# Side-chain replacements in a nanobody against an acyltransferase

The target is 1-acyl-sn-glycerol-3-phosphate acyltransferase from Acidobacteriota.

Target sequence: MVNLLAPPASISSTFARSGLSQAKEYQPVPPAFHQPRGWAWRALGRRYLELAGWRIEGAFPADPKYVLIVAPHTSNWDFVVGVAVAFAVELRASWLGKHSLFRAPFGSFLRWLGGIPVDRSASHGVVGACVHAFESAPALMLALAPEGTRKGASQWKSGFYRIAVAARVPILPVGFDYREHVIRLMPLFHPSGDLDRDLPLIQALYEHVHGLRERPAAS

Starting nanobody, numbered sequentially along the chain: QVQLVESGGGLVQPGGSLRLSCAASGFSISDYLMTWVRQAPGKGPEWIADILPDGIILRDDSTKGRFTISRDNAKNTLYLQMTSLKPEDTALYYCTALYIGGGGGGELLDYRGPGTQVTVSS

Modelled complex:
């Protein structure tokens, strides 16, 4: 009987000692966005990426402030992959959540994951909260989903762009390519302020990024 | 004393037009992120458009071809020109002002008007 509880780390340790490069090389994140959470969480994130076959292409820029967008958003697995990356490279990324989610008992856990509570019924709205967050911190990587549902179909919304322009920060485009199993960190995009010009250019960066639902049957 | 006062709402037939005004006093709108928001009964706030201090305009796609945000800094007034109005545009329309300059300390300066009712009904 195979022991399904056998630790995978013993297998990985064996390969490392044999001189084979079995562990993925992870570029260090800039110091401004480094959040150590302990060796166990780092190992868990790295193990997930390795077992699922994910690799990271590109690097997080050293710029102190930007909006990070992830597309295409085709499944709830995007959040799992994102958390695995954040654990694997010890990344401090912030994200917005409805303020009611941050009530006890889960509030501290969600903040530990980088969650920022936002009251979307407040008079200044989400854009104002994000601008204030960017102004109040020496460094901030704010993760936003550019896609939402309109009329039953996924569509790009303008919220990430409004925030980037109002806060005067660039946009880091990130793609989760489920066909190639690559997390693509693309070059920073500097908004011109003209949404009609810029949005198609940003979308074009994702032309060859394949979401989960576009994958053929499991190989 | 800081104040925003909206006007220009009212009852209009479908396909009609309205121009909303948001008069500001106690601060200069040219220094603020100025926003139009609407709220229909039983729904949360819905963003319509922004105009930034440098004049950049951002709009929500759902009203983009029908609603136009503008301002007159000399009159310290924000405007929303609405055309081709539909029954689903029935809502309370209000403006907000948010300071986005760098030196505001730890607290946002945020002002909101009481709103002007727009009712689109045949």
């Amino acid at each position: 009987m195979v022991n399904l509880l056998a630790p995978p780390a013993s297998i990985s340790s064996t390969f490392a000692r044999s001189g084979l490069s079995q562990a993925k090389e992870y570029q260090p994140v800039p110091p401004a966005f480094h959040q150590p959470r302990g060796w166990a969480w780092r190992a868990l994130g790295r193990r997930y990426l390795e077992l699922a076959g994910w690799r990271i292409e590109g690097a997080f820029p050293a710029d102190p402030k930007y909006v990070l967008i992830v597309a295409p958003h085709t499944s709830n697995w995007d959040f799992v992959v994102g958390v695995a990356v954040a654990f694997a490279v010890e990344l401090r990324a912030s994200w917005l959540g409805k303020h009611s989610l941050f009530r006890a008992p889960f509030g501290s856990f969600l903040r530990w994951l980088g969650g920022i509570p936002v009251d979307r019924s407040a008079s200044h709205g989400v854009v104002g909260a994000c601008v204030h967050a960017f102004e109040s911190a020496p460094a901030l990587m704010l993760a936003l989903a550019p896609e939402g549902t309109r009329k039953g179909a996924s569509q790009w919304k303008s919220g990430f762009y409004r925030i980037a322009v109002a806060a005067r920060v660039p946009i880091l485009p990130v793609g989760f390519d489920y066909r190639e199993h690559v997390i693509r960190l693309m070059p920073l995009f500097h908004p011109s302020g003209d949404l009609d010009r810029d949005l198609p250019l940003i979308q074009a960066l994702y032309e060859h990024v394949h979401g989960l639902r576009e994958r053929p049957a499991a190989s | 004393q800081v104040q925003l006062v909206e006007s220009g709402g009212g009852l209009v037939q479908p396909g009609g037009s309205l121009r909303l005004s948001c008069a500001a006093s106690g601060f200069s709108i040219s220094d603020y992120l100025m926003t139009w928001v609407r709220q229909a009964p039983g729904k949360g706030p819905e963003w319509i458009a922004d105009i930034l201090p440098d004049g950049i305009i951002l709009r929500d796609d759902s009203t983009k071809g029908r609603f136009t945000i503008s301002r007159d800094n000399a009159k310290n007034t924000l405007y929303l020109q609405m055309t081709s109005l539909k029954p689903e545009d029935t809502a309370l329309y209000y403006c907000t002002a948010l300071y986005i300059g760098g030196g505001g300390g730890g607290e946002l300066l945020d002002y909101r008007g009481p709103g002007t009712q727009v009712t689109v009904s045949s």

Every structure here, and every gain, loss or lack of change, is computed rather than measured.

## 1. Position 58

Q: What happens when the binder's CDR2 takes the replacement Leu58 to Ser?

A: The variant ranks worse, so the starting design remains the baseline, the best design so far. Neither has a reliable placement on the target, so contacts cannot explain the result. Trading a hydrophobic side chain for a small polar one may remove useful packing surface.

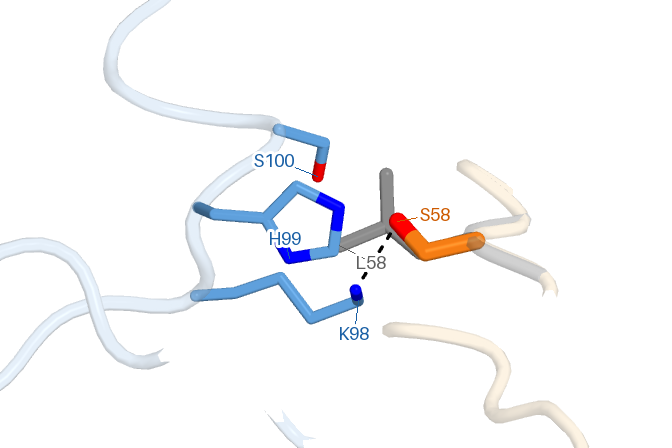
Leu58 to Ser, with the old binder laid onto the new pose, the old side chain gray, the new one orange, and target Lys98, His99 and Ser100 blue. Throughout, dashed lines are the polar contacts of just the one model drawn; only those that persist from model to model count as bonds in the text.

## 2. Position 56

Q: How does Ile56 to Tyr, which puts an aromatic ring in the same loop, fare?

A: The predicted effect is negative, and isoleucine stays. The pose is uncertain both before and after, so a poor fit of the larger ring is only a guess.

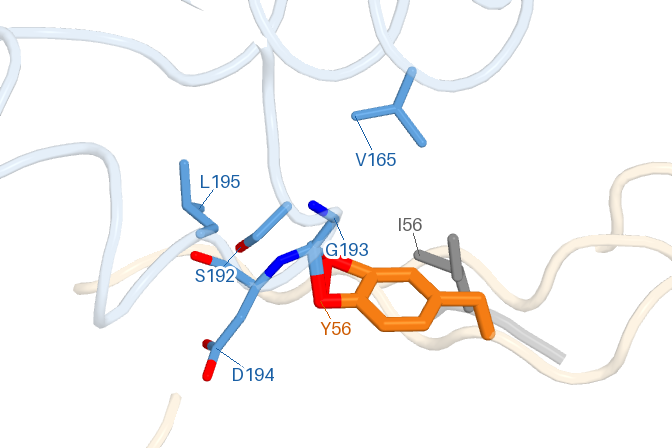
Ile56 to Tyr, with target Val165 and the stretch from Ser192 to Leu195.

## 3. Position 52

Q: What comes of shortening a CDR2 side chain with Leu52 to Ala?

A: This variant is inferior by the score and is set aside. Again neither design settles convincingly on the target. Alanine offers less hydrophobic surface, but no dependable contact confirms that as the cause.

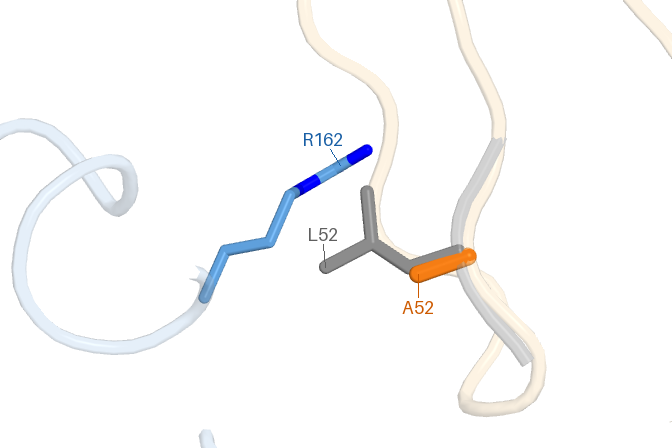
Leu52 to Ala, with the old binder superimposed on the new pose and target Arg162 drawn.

## 4. Position 107

Q: In CDR3, what is the effect of Glu107 to Pro?

A: The modelled interface improves, and Pro107 enters the baseline. Where there was no trustworthy pose, there is now one in which the proline brushes target His132. So light a contact hardly explains the gain. Proline restricts the backbone, and the replacement also removes a negative charge; either could help the loop settle.

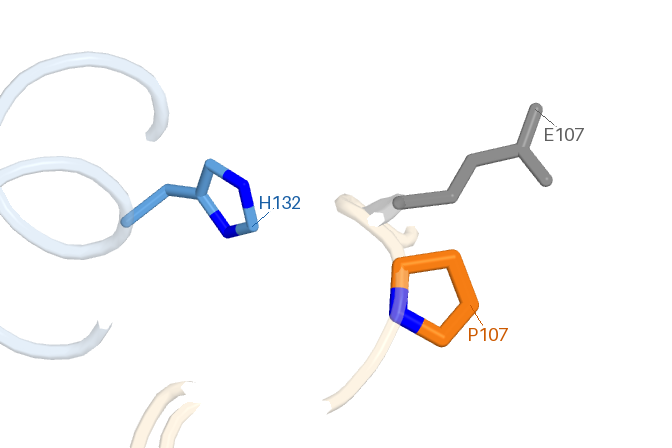
Glu107 to Pro beside target His132.

## 5. Position 33

Q: Leu33 to Met exchanges one hydrophobic residue for another in CDR1. Does it matter?

A: The variant ranks far better and becomes the baseline. Leucine grazes target Val127 and Ala166; methionine keeps those light contacts and also just reaches Arg162. Its flexible, unbranched chain may fit this helical surface more easily, though the contact change is modest for so large an effect.

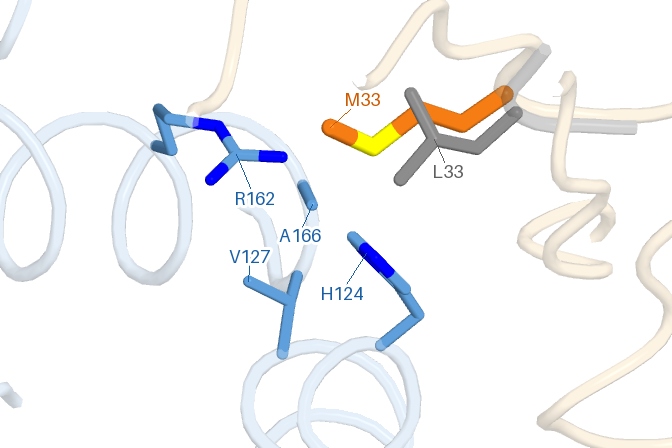
Leu33 to Met among target His124, Val127, Arg162 and Ala166.

## 6. Positions 54 and 104

Q: What follows when Asp54 to Thr in CDR2 and Gly104 to Ser in CDR3 are made together?

A: The pair is predicted to be helpful, and both are carried forward. Position 54 has no persistent target contact before or after, while Ser104 loses glycine's faint contact with target Glu135. The contacts do not explain the gain, and neither replacement can be credited alone.

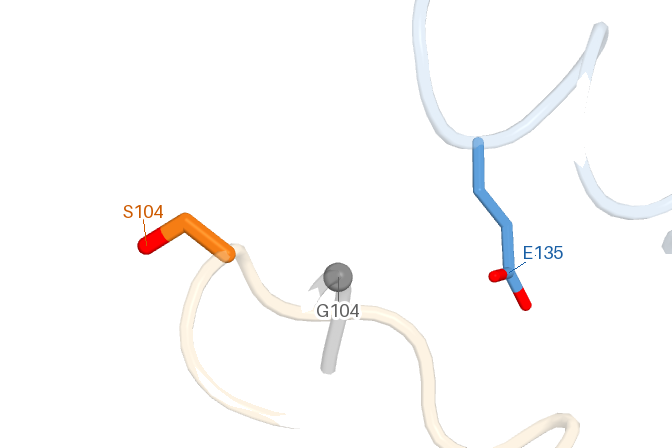
Gly104 to Ser, with target Glu135.

## 7. Position 28

Q: Ser28 to Thr adds a methyl group in CDR1. How does it compare with the baseline?

A: It ranks about the same, and Ser28 is retained. Neither residue stays in contact with the target, which probably leaves this conservative change little to influence.

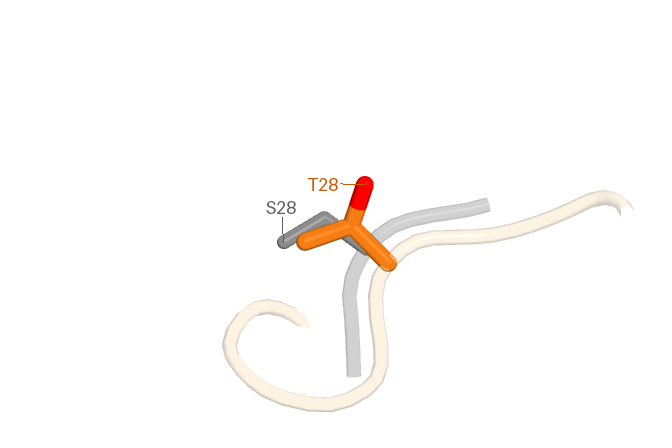
Ser28 to Thr, with no target residue close enough to draw.

## 8. Position 108

Q: What does a bulky ring do in CDR3, with Leu108 to Trp?

A: The predicted effect is neutral, so the baseline keeps leucine. Leu108 only skims target His132 and Glu135, whereas tryptophan rests against His124, Gly128 and His132. Closer packing need not make a better design; perhaps the cost of accommodating the ring offsets it.

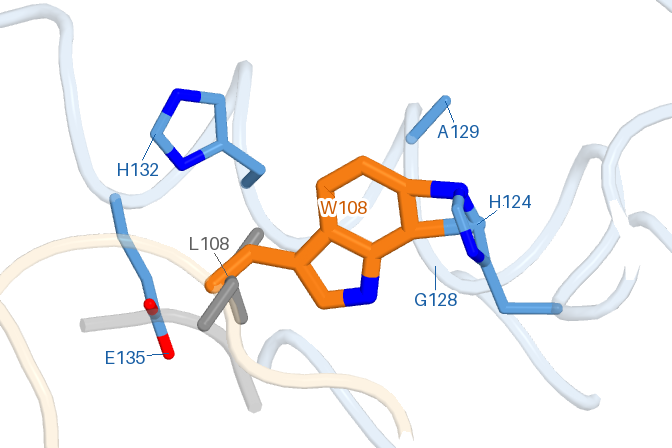
Leu108 to Trp, with target His124, Gly128, Ala129, His132 and Glu135.

## 9. Position 35

Q: Thr35 to Val in CDR1 keeps the shape but swaps a hydroxyl for a methyl. What is the result?

A: The modelled interface deteriorates sharply, and the replacement is dropped. Threonine lightly touches target Arg162, while with valine the binder has no reliable pose. Since the two residues are so close in size, the hydroxyl probably matters, either by suiting the polar surroundings of the arginine or by supporting the binder's own structure.

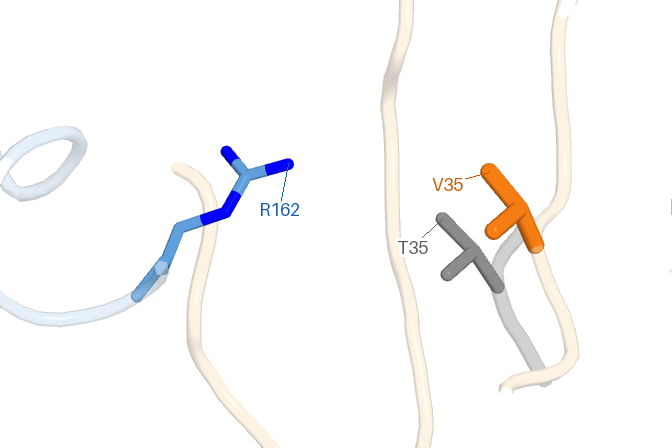
Thr35 to Val, with target Arg162.

## 10. Position 57

Q: Does moving a side-chain branch, with Ile57 to Leu in CDR2, change anything?

A: The variant is about level by the score, and Ile57 stays. Both isomers make only glancing contact with target Gly193, suggesting that the interface depends little on where this side chain branches.

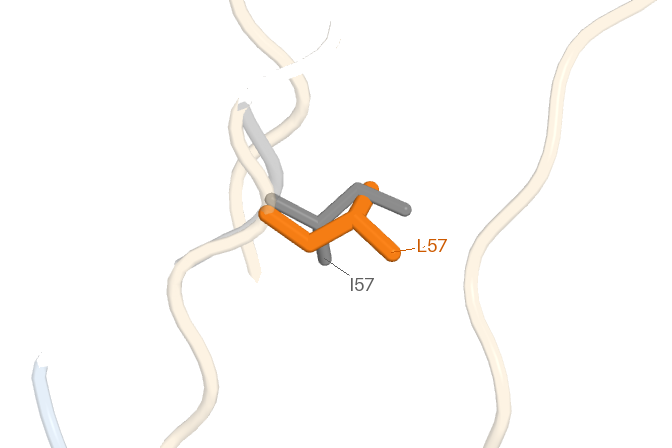
Ile57 to Leu, with no target residue within drawing distance.

## 11. Position 33

Q: With Thr54 and Ser104 now in the binder, what does the reversal Met33 to Leu do?

A: It is predicted to be very harmful, so methionine remains. In this baseline Met33 sits snugly against target Ala166, whereas leucine merely brushes His124, Val127 and Ala166. This agrees with variant 5 and suggests that a close fit here is worth more than scattered light contact.

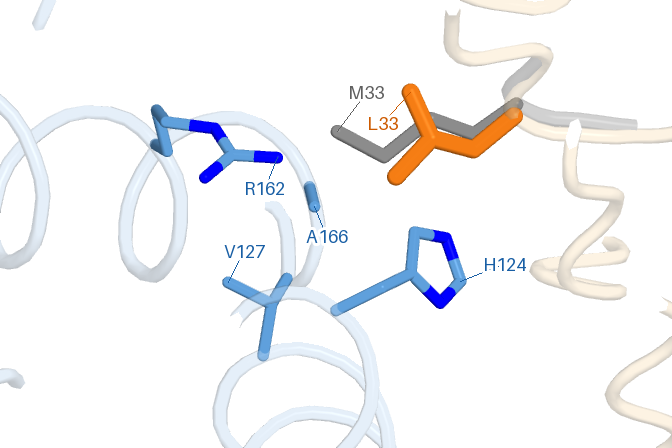
Met33 to Leu among target His124, Val127, Arg162 and Ala166.

## 12. Position 108

Q: How does CDR3 respond to Leu108 to Ile?

A: The replacement is predicted to be harmless but brings no clear gain, and it is not kept. Isoleucine packs against target His132, in place of leucine's slight contacts with His132 and Glu135. Elsewhere, binder Val37 comes to rest on target Ser123. As with tryptophan, added packing leaves the ranking about where it was.

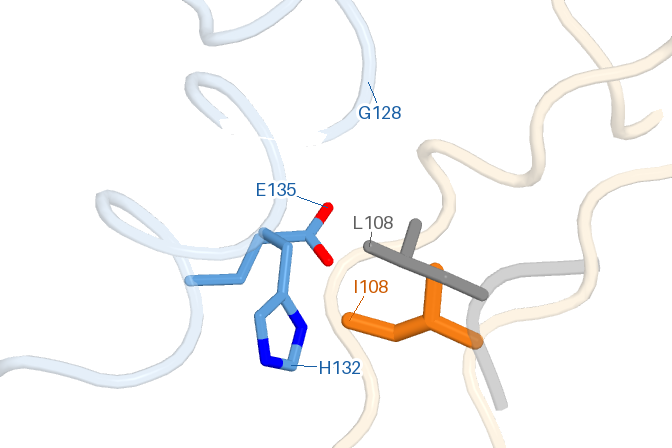
Leu108 to Ile, with target Gly128, His132 and Glu135.

## 13. Position 35

Q: What about a longer, flexible side chain in CDR1, with Thr35 to Met?

A: The variant ranks far worse, and threonine stays. The baseline pose, with Thr35 just reaching target Arg162, gives way to an uncertain one. Crowding could contribute, but it would not account for valine. The simpler inference is that both suffer from losing the hydroxyl.

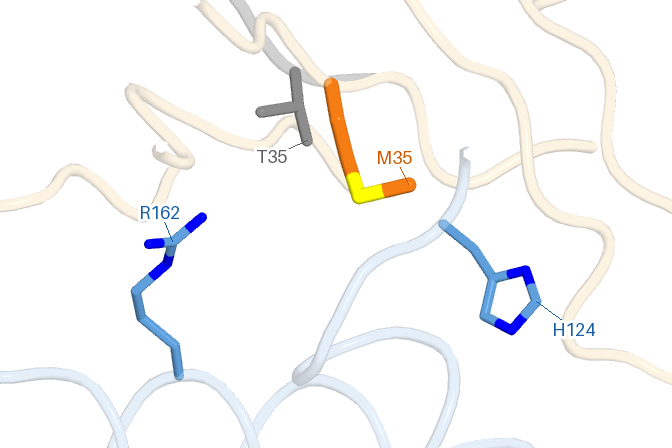
Thr35 to Met, with target His124 and Arg162.

## 14. Position 59

Q: Arg59 to Trp trades a charge for an aromatic ring in CDR2. Which way does it go?

A: The predicted effect is negative, and the baseline stands. Arg59 forms a salt bridge with target Asp196; tryptophan loses it and only grazes Leu195. That slight hydrophobic contact apparently cannot replace the charge pair.

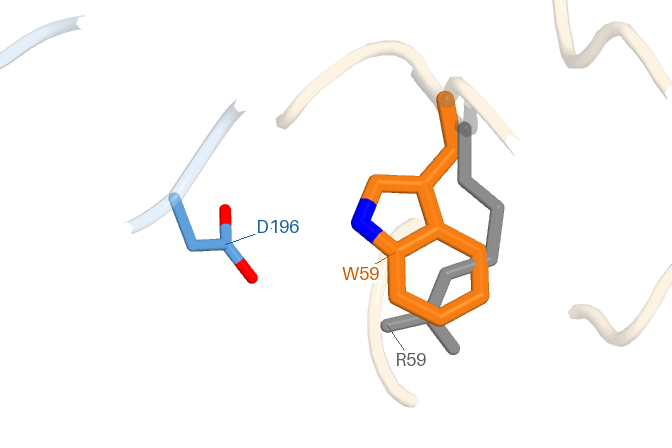
Arg59 to Trp, with target Asp196.

## What the target wants from a binder

The best design overall is variant 6, which carries Leu33 to Met, Asp54 to Thr, Gly104 to Ser and Glu107 to Pro. It ranks far better than the start, and its interface is predicted with moderate confidence.

Final sequence: QVQLVESGGGLVQPGGSLRLSCAASGFSISDYMMTWVRQAPGKGPEWIADILPTGIILRDDSTKGRFTISRDNAKNTLYLQMTSLKPEDTALYYCTALYIGGGSGGPLLDYRGPGTQVTVSS

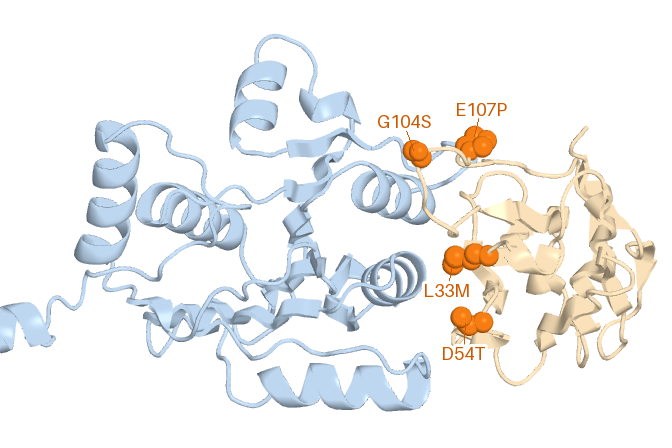
The whole final complex, with the target pale blue, the binder pale orange and the side chains that differ from the start as orange spheres.

The predictions favor hydrophobic side chains along the target helix that includes Tyr161 to Ala166. Binder Met33 lies against Ala166, while Leu52, Ile56 and Leu58 gather around Val165. Ile56 also meets target Gly193, Leu58 meets Tyr161 and Arg162, and framework Trp47 lies against Ser158 and Arg162.

Complementary charges border this patch in the model. Binder Asp50 pairs with target Arg162, and binder Arg59 and Lys64 pair with target Asp196, although binder Asp61 places a like charge nearby. From CDR3, Leu98 packs against target Gly128 and Val131, Asp110 rests on His124, and Ile100 makes a backbone hydrogen bond to Arg168. Among these charged and CDR3 contacts, only that of Arg59 is tested by a replacement.

The predictions thus favor a binder with flexible methionine at 33, small hydroxyl-bearing threonine at 35, a positive charge at 59 and proline at 107. They also favor keeping the aliphatic residues at 52, 56 and 58, though those comparisons lack a reliable pose. The replacements tried at 28, 57 and 108 make little difference. The choices to avoid are small residues at 52 or 58, tyrosine at 56, tryptophan at 59 and, above all, leucine at 33 or a nonpolar side chain at 35.